# Side-chain changes in an antibody against phosphoglycerate mutase

The target was a 2,3-diphosphoglycerate-dependent phosphoglycerate mutase from Bacillota: MKMYIIRHGQTPWNARKCLQGRSDVDLNENGIYLAELTGKALRDVTFDMAFTSPLIRAKHTAQCILAGRKVPIIEDERLIEISFGIYEGCCYAEENRQVPQQWIENFFHAPQDYVAAPGGESLDDVEKRTRNFMEDICSRKELQDKTILVSTHGCALRGLLNSIRESNREDYWHGGVSKNCAVSIVTCNRGEKPVLVEENHIYY

The starting binder was an antibody Fv: VH: QVQLKESGPGILQPSQTLSLTCSFSGFSVSLSDITVSWIRQPSGKGLEWLAHILPDDEKHYNPSLKSRLKISKDTSNNQVFLKITSVDTADTATYYCVQIGLDYWGQGTSVTVSS VL: DIVLTQSPGSLAVSLGQRATISCRASESLEKYSFNYLHWYQQKPGQPPKLLIYRATSRESGIPDRFSGSGSRTDFTLTINPVEADDVATYYCQQQTLFSSTFGAGTKLEIK

Modelled complex:
Amino acid sequence: MKMYIIRHGQTPWNARKCLQGRSDVDLNENGIYLAELTGKALRDVTFDMAFTSPLIRAKHTAQCILAGRKVPIIEDERLIEISFGIYEGCCYAEENRQVPQQWIENFFHAPQDYVAAPGGESLDDVEKRTRNFMEDICSRKELQDKTILVSTHGCALRGLLNSIRESNREDYWHGGVSKNCAVSIVTCNRGEKPVLVEENHIYY
Amino acid sequence: QVQLKESGPGILQPSQTLSLTCSFSGFSVSLSDITVSWIRQPSGKGLEWLAHILPDDEKHYNPSLKSRLKISKDTSNNQVFLKITSVDTADTATYYCVQIGLDYWGQGTSVTVSS
Amino acid sequence: DIVLTQSPGSLAVSLGQRATISCRASESLEKYSFNYLHWYQQKPGQPPKLLIYRATSRESGIPDRFSGSGSRTDFTLTINPVEADDVATYYCQQQTLFSSTFGAGTKLEIK
Repeated sequence: MKMYIIRHGQTPWNARKCLQGRSDVDLNENGIYLAELTGKALRDVTFDMAFTSPLIRAKHTAQCILAGRKVPIIEDERLIEISFGIYEGCCYAEENRQVPQQWIENFFHAPQDYVAAPGGESLDDVEKRTRNFMEDICSRKELQDKTILVSTHGCALRGLLNSIRESNREDYWHGGVSKNCAVSIVTCNRGEKPVLVEENHIYY
Repeated sequence: QVQLKESGPGILQPSQTLSLTCSFSGFSVSLSDITVSWIRQPSGKGLEWLAHILPDDEKHYNPSLKSRLKISKDTSNNQVFLKITSVDTADTATYYCVQIGLDYWGQGTSVTVSS
Repeated sequence: DIVLTQSPGSLAVSLGQRATISCRASESLEKYSFNYLHWYQQKPGQPPKLLIYRATSRESGIPDRFSGSGSRTDFTLTINPVEADDVATYYCQQQTLFSSTFGAGTKLEIK
């Protein structure tokens, strides 16, 4: 099995550096262009199916990459972004920060010290569901010879890749925060350990 | 927060080359990650798209003006450029640069091609 | 080339009434189950301001009295109720990776 794992295209909240989490914010027009350029670069890849986060920005990105090809797109709740609870929609950029400084610094730079916002998810919560997704999909007999598109979000994508690395919490952001439409490629064979072949590749 | 500012010659004569600069400030985005467009508007008339430059440096032009247009960018200085060769009085307009996705328009720069 | 035909060219509406502006495309603007047609408001001496993106979605900060409808080739901007601040020219736009086109505009006035 070969998985192409992508972070969704740009949204207005990405451009303003505002926390999105579970908020159902769609792509902006630049985000559509990034996804379309990525899809053009992957036009020779035959995708058998796609899994997407239920959030519109991830689903819309998958649609743009597939460019109207007749590929089944299946929503999977395990691919949804981390919930930021009461801080969703708040800007985290230094010049107009609307969240506690130490809390956001912990999220990006000291994830071992990150505590979920009220109504939000911990990094343990994200890792549990993304690991479950990887283990489930990689174990499916019917998918072993298939090429799969996976459309998800920045924090959830790290959870998926960290399920392969056996990394500790301190290294949650190893490989960095993926750019919009960055593509990571994983191969997994039943009974064997998954292999990260490509990480955060940009086609635009 | 992000600000776009157009600059240009103000006035030029027929047959000259119009050179326009769009400068970006107040950054949360890189020019390698965004699409920038040039659009013009003659006084009291409609909007006309001229060109855009994509994140991967791919360029597209209005077909009716394509032979006279050149768009480019300098990512290190956060600038986008447009040249229009062989101008005439029909090129008199307000010129806008636009960041696609945030709906950020510059204030526009007025260009007059005097006879 | 995609041509956008706006109608009417100008429109005079009483305060509190409904204004309806049409935009017709020479070919379908539907892609990925979305319609890539946008509506702008422009007041004199100002750059255009986005109102509606992808036919039906209001931009952040745009009042509920602005709405977009339509699909494929036929689109409508509705302003209901019209207020004095709505005196402007309205443009439809289509936009792709390869090109962008504007309608000729519709001037809205209060009668």

The site centred on a target helix bearing Glu29, Asn30, Ile32, Tyr33, Glu36 and Leu37. Around it lay Asp26, another helix with His60 and Gln63, and a patch near Ala15.

Antibody residues are marked HC (heavy chain) or LC (light chain) and numbered sequentially along each chain; unmarked residues are the target's. Every structure and effect came from comparing computer predictions, and none was measured. Each variant was built on the current lead, the best design up to that point, and judged against it.

## Asparagine in place of HC Asp56, glycine in place of LC Arg54

HC Asp56 lay against Leu37 and Tyr204. LC Arg54 formed salt bridges with Asp26 and Glu29, hydrogen-bonded to the Leu27 backbone and touched Ile32 and His60. Predicted affinity fell sharply, and the model could not place the antibody reliably. Removing so well-connected an arginine was the likelier cause, though neither change was tested alone.

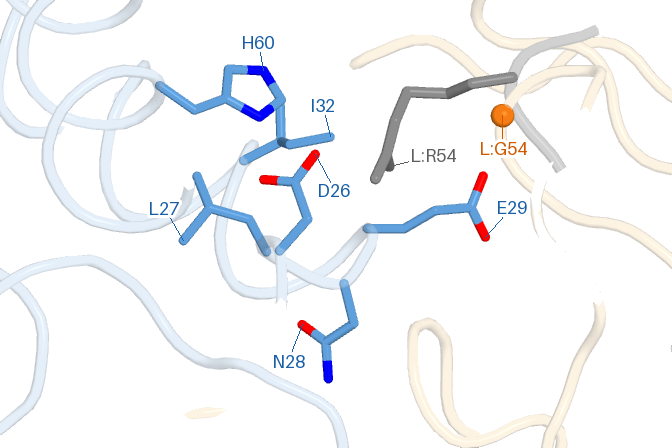
Glycine in place of LC Arg54 near Asp26, Leu27 and Glu29, with the old side chain gray, the new residue orange and target residues blue. Throughout, dashed lines are the polar contacts of just the one model drawn; a bond that most other predictions lack is treated as absent in the text.

## Valine in place of LC Leu97

LC Leu97, in CDR-L3, rested against Tyr33, Glu36 and Leu37. This single change was predicted to impair binding severely, leaving no dependable docking. Valine is shorter and branches next to the backbone, so it probably could not reach across the helix face as leucine did.

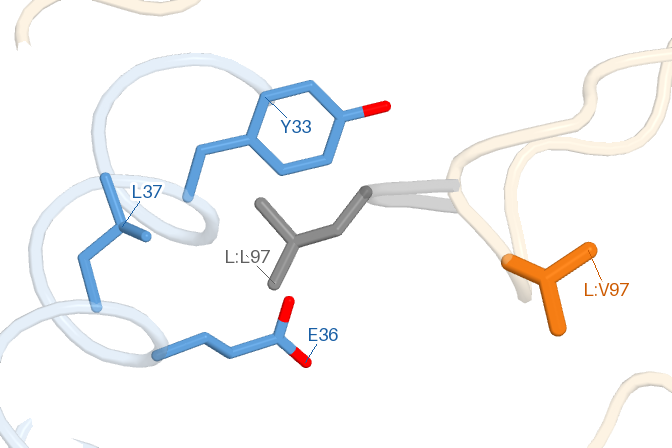
Valine in place of LC Leu97, laid onto the earlier pose beside Tyr33, Glu36 and Leu37.

## Glutamate in place of HC Asp33, arginine in place of LC Phe34

HC Asp33 made a backbone hydrogen bond to Asn30 and a salt bridge with Lys179, while LC Phe34 touched Ile56 and His60. The variant came out ahead in the prediction and became the current lead.

HC Glu33 kept both interactions and also lay along Lys179. LC Arg34 stayed against His60, paired with Asp26 and hydrogen-bonded to Gln63, although LC Tyr32 lost its packing against Glu36. The longer side chains may have reached polar partners more easily, but their contributions could not be separated.

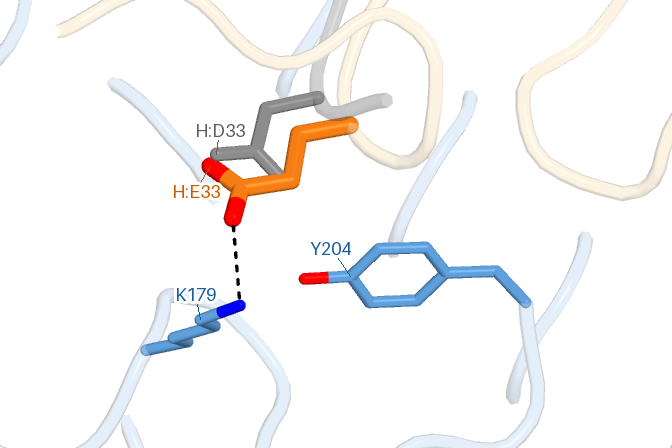
Glutamate in place of HC Asp33, with Lys179 and Tyr204.

## Phenylalanine in place of both HC Ser32 and LC Thr96

HC Ser32 only grazed Tyr204, and LC Thr96 made a backbone hydrogen bond to Tyr33. The pair scored far below the current lead in the prediction. HC Phe32 gained nothing, LC Phe96 found no stable contact, and neighbouring LC Leu97 left Glu36 and Leu37. The ring at LC 96 may have displaced CDR-L3.

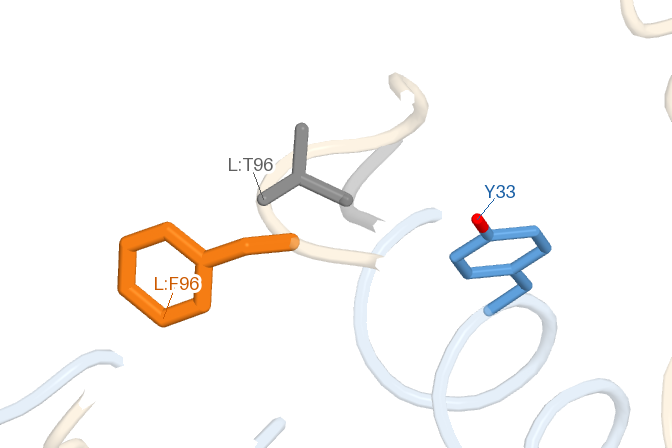
Phenylalanine in place of LC Thr96, near Tyr33.

## Glutamate in place of HC Thr35, phenylalanine in place of HC Leu102

HC Thr35 touched Tyr33 and made a backbone hydrogen bond to Asn30; HC Leu102 touched Ala15. Modelled affinity dropped steeply, and no credible complex emerged. Either a charge beside the helix or a rigid ring in CDR-H3 could have been responsible.

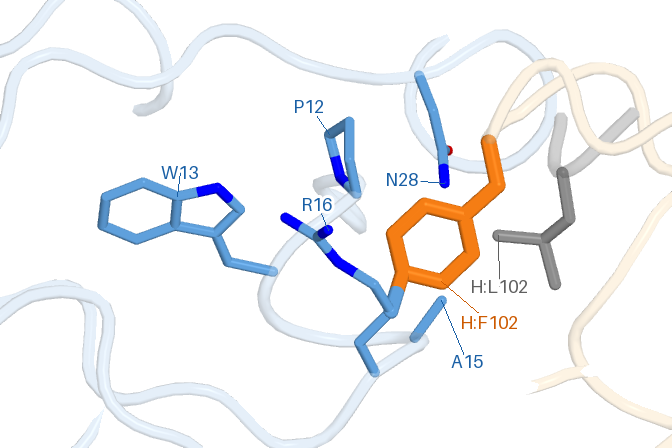
Phenylalanine in place of HC Leu102, near Pro12, Ala15 and Arg16.

## Asparagine in place of HC Asp56, methionine in place of HC Leu102

HC Asp56 still met Leu37 and Tyr204, and HC Leu102 met Ala15. Together the changes were predicted to improve binding, and both were carried forward.

The new residues kept the same partners. HC Thr35 regained a hydrogen bond to Asn30, while HC Pro55 left Leu37 and LC Leu97 left Glu36. A neutral amide may have suited the hydrophobic surroundings, or flexible methionine may have fitted better. Asparagine's presence here strengthened the suspicion that LC Gly54 had caused the first variant's setback.

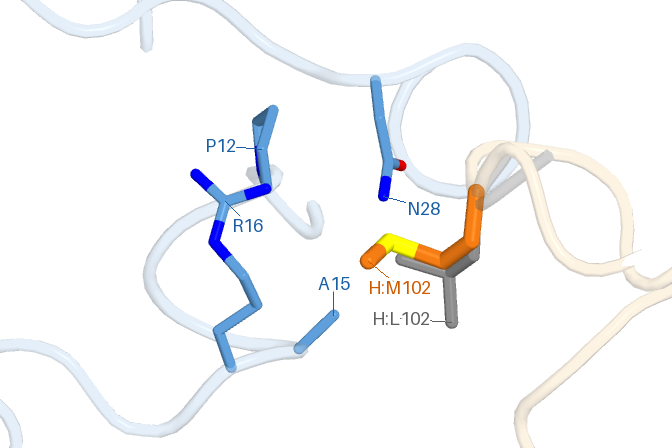
Methionine in place of HC Leu102, near Pro12, Ala15 and Arg16.

## Aspartate in place of HC Ile100

HC Ile100, in CDR-H3, lay against Glu29 and Tyr33. Predicted affinity rose, making this variant the current lead.

HC Asp100 touched only Tyr33. Elsewhere, HC Glu33 gained a backbone hydrogen bond to Gln10, HC His52 met Tyr33 and HC Met102 reached Arg16. Salt bridges to Lys179 and Lys40 disappeared, as did contact between HC Pro55 and Tyr204. The aspartate's own contacts did not explain the gain, which perhaps came from the heavy chain settling differently.

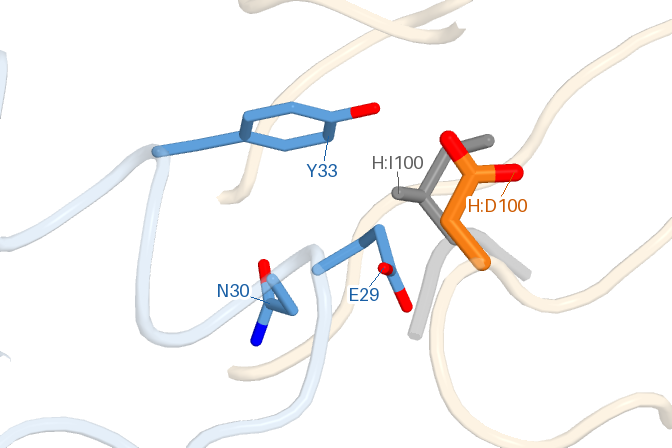
Aspartate in place of HC Ile100, with Glu29, Asn30 and Tyr33.

## Asparagine in place of LC His38

LC His38 hydrogen-bonded to Glu29. Predicted binding was essentially unchanged, and the current lead stayed. The shorter asparagine hardly reached Glu29, and LC Arg54 also lost its salt bridge there, suggesting that these bonds to Glu29 contributed little.

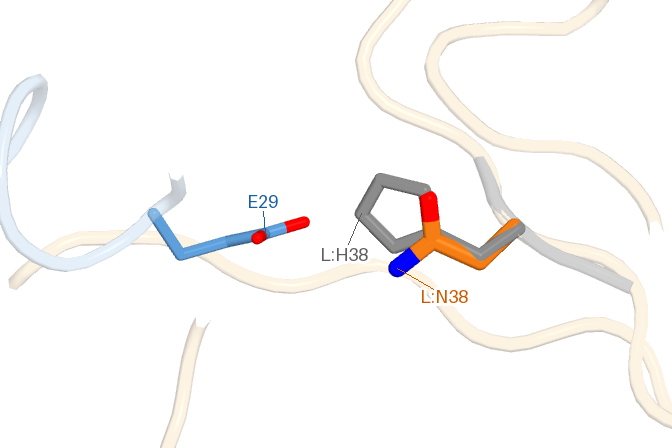
Asparagine in place of LC His38, near Glu29.

## Tryptophan in place of HC Ser28, histidine in place of HC Thr35

HC Ser28 touched Lys17, while HC Thr35 lay against Tyr33 and made two hydrogen bonds to Asn30. This variant came out far behind in the prediction. The tryptophan still met Lys17, but the histidine lost both bonds to Asn30, and HC His52 and HC Asp100 left Tyr33. A ring at HC 35 may have been too bulky, though the tryptophan could have contributed.

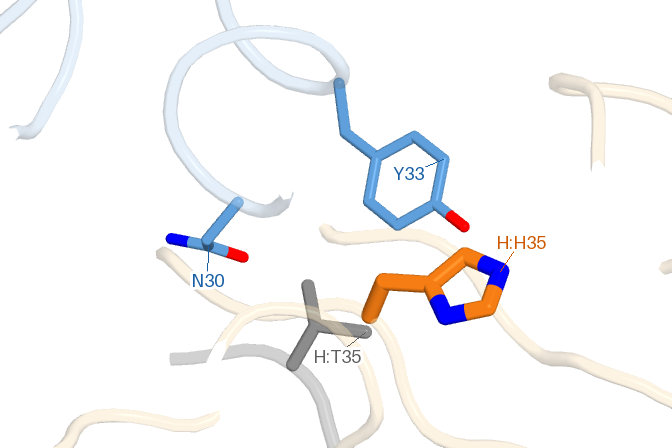
Histidine in place of HC Thr35, with Asn30 and Tyr33.

## Asparagine in place of HC Phe27, phenylalanine in place of LC Tyr32

HC Phe27 touched Glu95. LC Tyr32 hydrogen-bonded to Glu36 and lay against it, Gln63 and Cys64. The variant scored about level in the prediction and was not kept.

HC Asn27 scarcely reached Glu95, and LC Phe32 retained only Gln63 and Cys64. The lost contacts were either minor or offset by salt bridges from LC Arg34 to Asp26 and LC Glu59 to Arg16.

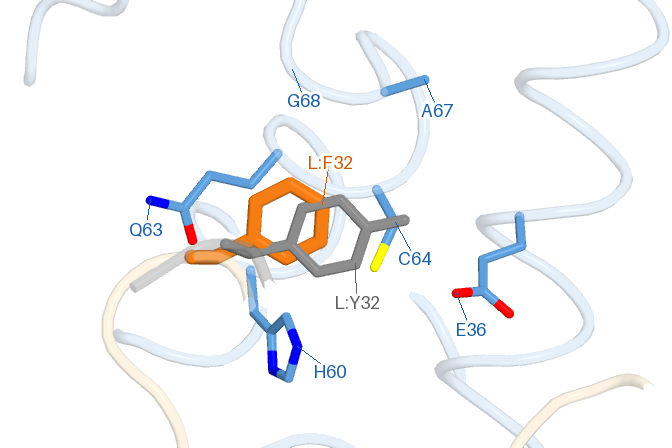
Phenylalanine in place of LC Tyr32, with Glu36, Gln63 and Cys64.

## Phenylalanine in place of HC Ser28, aspartate in place of HC Thr35

HC Ser28 contacted Lys17, and HC Thr35 contacted Asn30 and Tyr33. A large fall in predicted affinity followed. The antibody shifted, the phenylalanine had no lasting partner, and the aspartate kept Tyr33 but lost Asn30. Since even a small replacement lost these bonds, threonine's particular shape and hydroxyl probably mattered, although HC 35 was never changed alone.

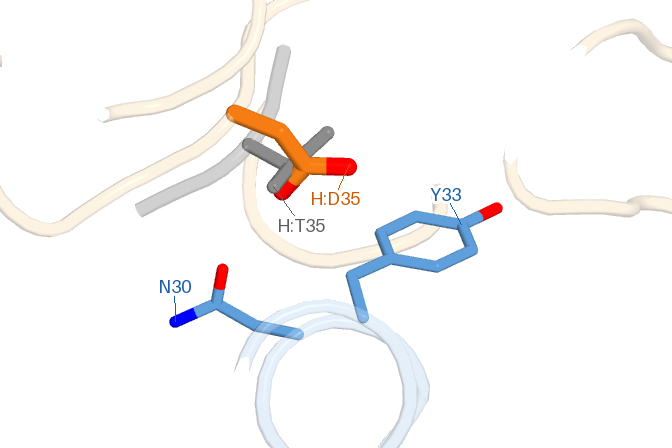
Aspartate in place of HC Thr35, with Asn30 and Tyr33.

## Aspartate in place of HC Asn56, arginine in place of HC Gly101

HC Asn56 touched Tyr204, while HC Gly101 sat at the edge of contact with Pro12, Asn28 and Glu29. The changes were predicted to impair binding greatly. The restored aspartate kept Tyr204, and the arginine lay against Tyr33. HC Glu33 and HC Thr35 lost backbone bonds to Gln10 and Asn30, respectively, suggesting that the arginine crowded the interface; the reversal at HC 56 may have added to the cost.

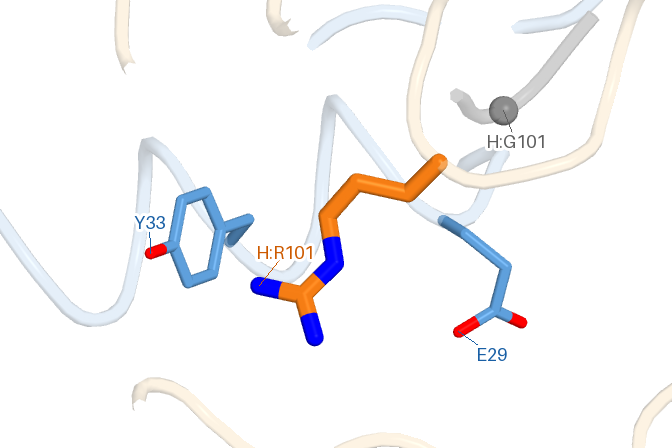
Arginine in place of HC Gly101 near Glu29 and Tyr33, with the old binder laid onto the new pose.

## Leucine in place of HC Pro55, glutamate in place of LC Arg54

HC Pro55 touched Leu34, and LC Arg54 bonded to Asp26, Glu29 and the Leu27 backbone. The prediction put this variant far below the current lead. The leucine added contact with Tyr204, but the glutamate lost the arginine's bonds and brought a negative charge close to Asp26. Repulsion was a likely cause, consistent with this acidic patch favoring a positive partner.

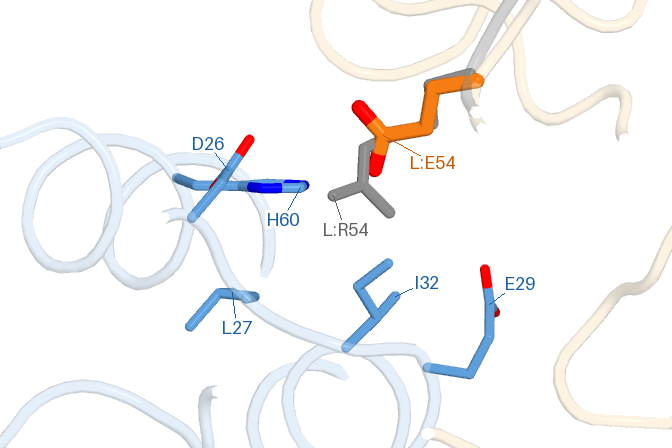
Glutamate in place of LC Arg54, near Asp26, Leu27 and Glu29.

## Valine in place of HC Glu58, proline in place of LC Arg34

HC Glu58 only brushed Leu37, whereas LC Arg34 lay against His60 and hydrogen-bonded to Gln63. Computed affinity fell heavily, with no trustworthy arrangement of the complex. Proline was the stronger suspect, since it could not replace that side-chain bond and might have distorted CDR-L1.

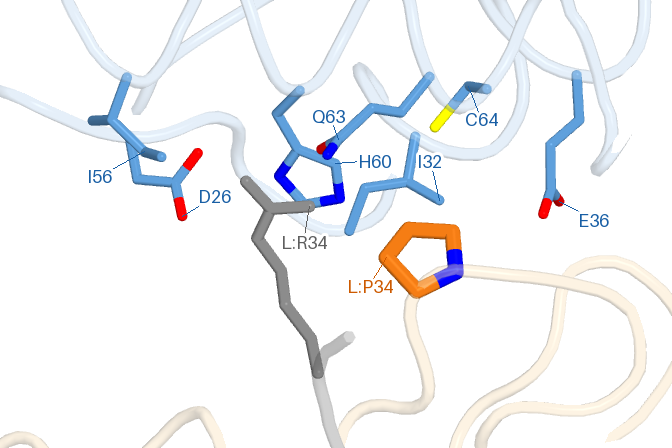
Proline in place of LC Arg34, laid onto the earlier pose near Asp26, His60 and Gln63.

## Methionine in place of HC Pro55, asparagine in place of LC Lys31

HC Pro55 met Leu34, and LC Lys31 formed a salt bridge with Glu36. The pair finished far behind in the prediction. Methionine reached Tyr204 as leucine had, but the asparagine hardly touched Glu36, and LC Tyr36 lost its packing against His60. Losing the salt bridge, proline's rigidity or both could have explained the result.

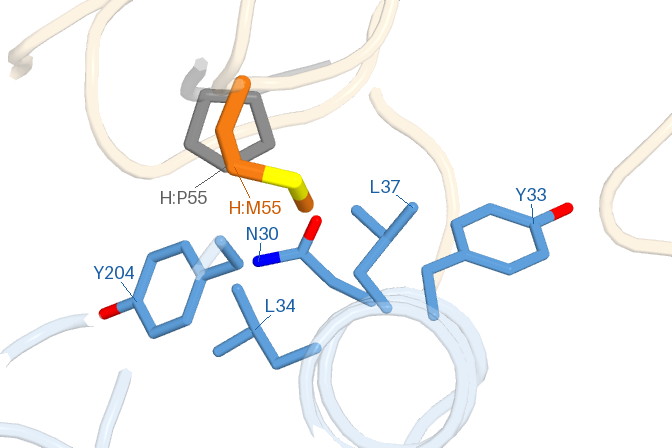
Methionine in place of HC Pro55, with Leu34, Leu37 and Tyr204.

## Glutamine in place of HC Ser28, tryptophan in place of HC Leu54

HC Ser28 touched Lys17, and HC Leu54 touched Leu37. Predicted affinity declined sharply. Both contacts survived, and the glutamine even added a hydrogen bond to Lys17. However, the bond from HC Glu33 to Gln10 was lost, along with packing by HC His52 against Tyr33 and LC Tyr36 against His60. The larger side chains may have unseated their neighbours.

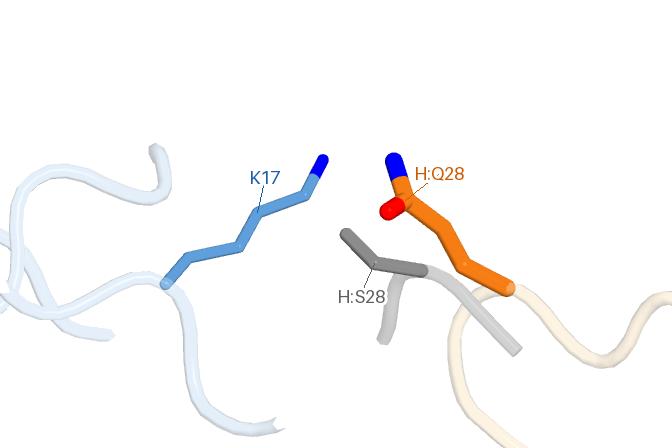
Glutamine in place of HC Ser28, beside Lys17.

## Isoleucine in place of LC Tyr36

LC Tyr36 lay against Ile32 and His60 and hydrogen-bonded to the latter. Alone, this change was predicted to impair binding severely. Isoleucine made no persistent target contact, and the heavy chain's contacts with Gln10 and Pro12 also went. It probably lacked both the reach and the hydroxyl that this position needed.

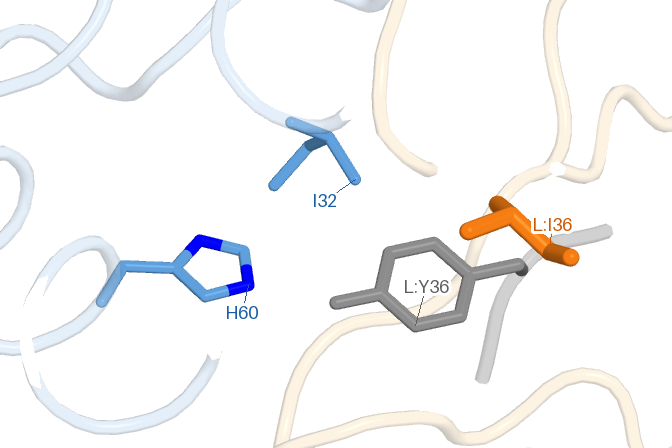
Isoleucine in place of LC Tyr36, near Ile32 and His60.

## The final design and the target's preferences

The best design carried HC Glu33, HC Asn56, HC Asp100, HC Met102 and LC Arg34. It scored far above the starting antibody in the prediction, with a confidently modelled interface.

Its sequence was: VH: QVQLKESGPGILQPSQTLSLTCSFSGFSVSLSEITVSWIRQPSGKGLEWLAHILPNDEKHYNPSLKSRLKISKDTSNNQVFLKITSVDTADTATYYCVQDGMDYWGQGTSVTVSS VL: DIVLTQSPGSLAVSLGQRATISCRASESLEKYSRNYLHWYQQKPGQPPKLLIYRATSRESGIPDRFSGSGSRTDFTLTINPVEADDVATYYCQQQTLFSSTFGAGTKLEIK

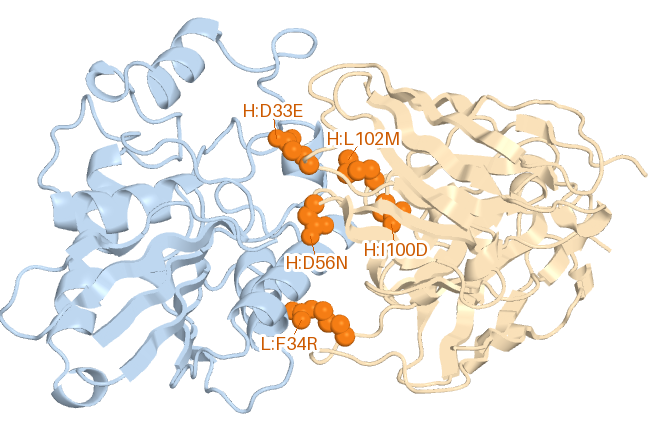
The final complex, with the target pale blue, the antibody pale orange and side chains that differ from the start shown as orange spheres.

Single changes gave the firmest guidance. The predictions favored leucine at LC 97 against Tyr33 and Leu37, tyrosine at LC 36 against Ile32 and His60, and aspartate over isoleucine at HC 100.

Paired changes pointed, less certainly, to positive side chains at LC 54 near Asp26 and LC 31 near Glu36, and to threonine at HC 35 against Asn30. They also favored arginine at LC 34 beside Gln63, glutamate at HC 33, a neutral amide at HC 56 and flexible methionine at HC 102. LC His38, HC Phe27 and the hydroxyl of LC Tyr32 appeared more dispensable.

The predictions argued against shortening LC Leu97 or LC Tyr36, placing an acid beside Asp26, putting proline at LC 34 or removing it from HC 55. Added bulk at HC 28, HC 54, HC 101 or LC 96 also accompanied large predicted losses, and a new local contact did not make up for disturbing the hold on the central helix.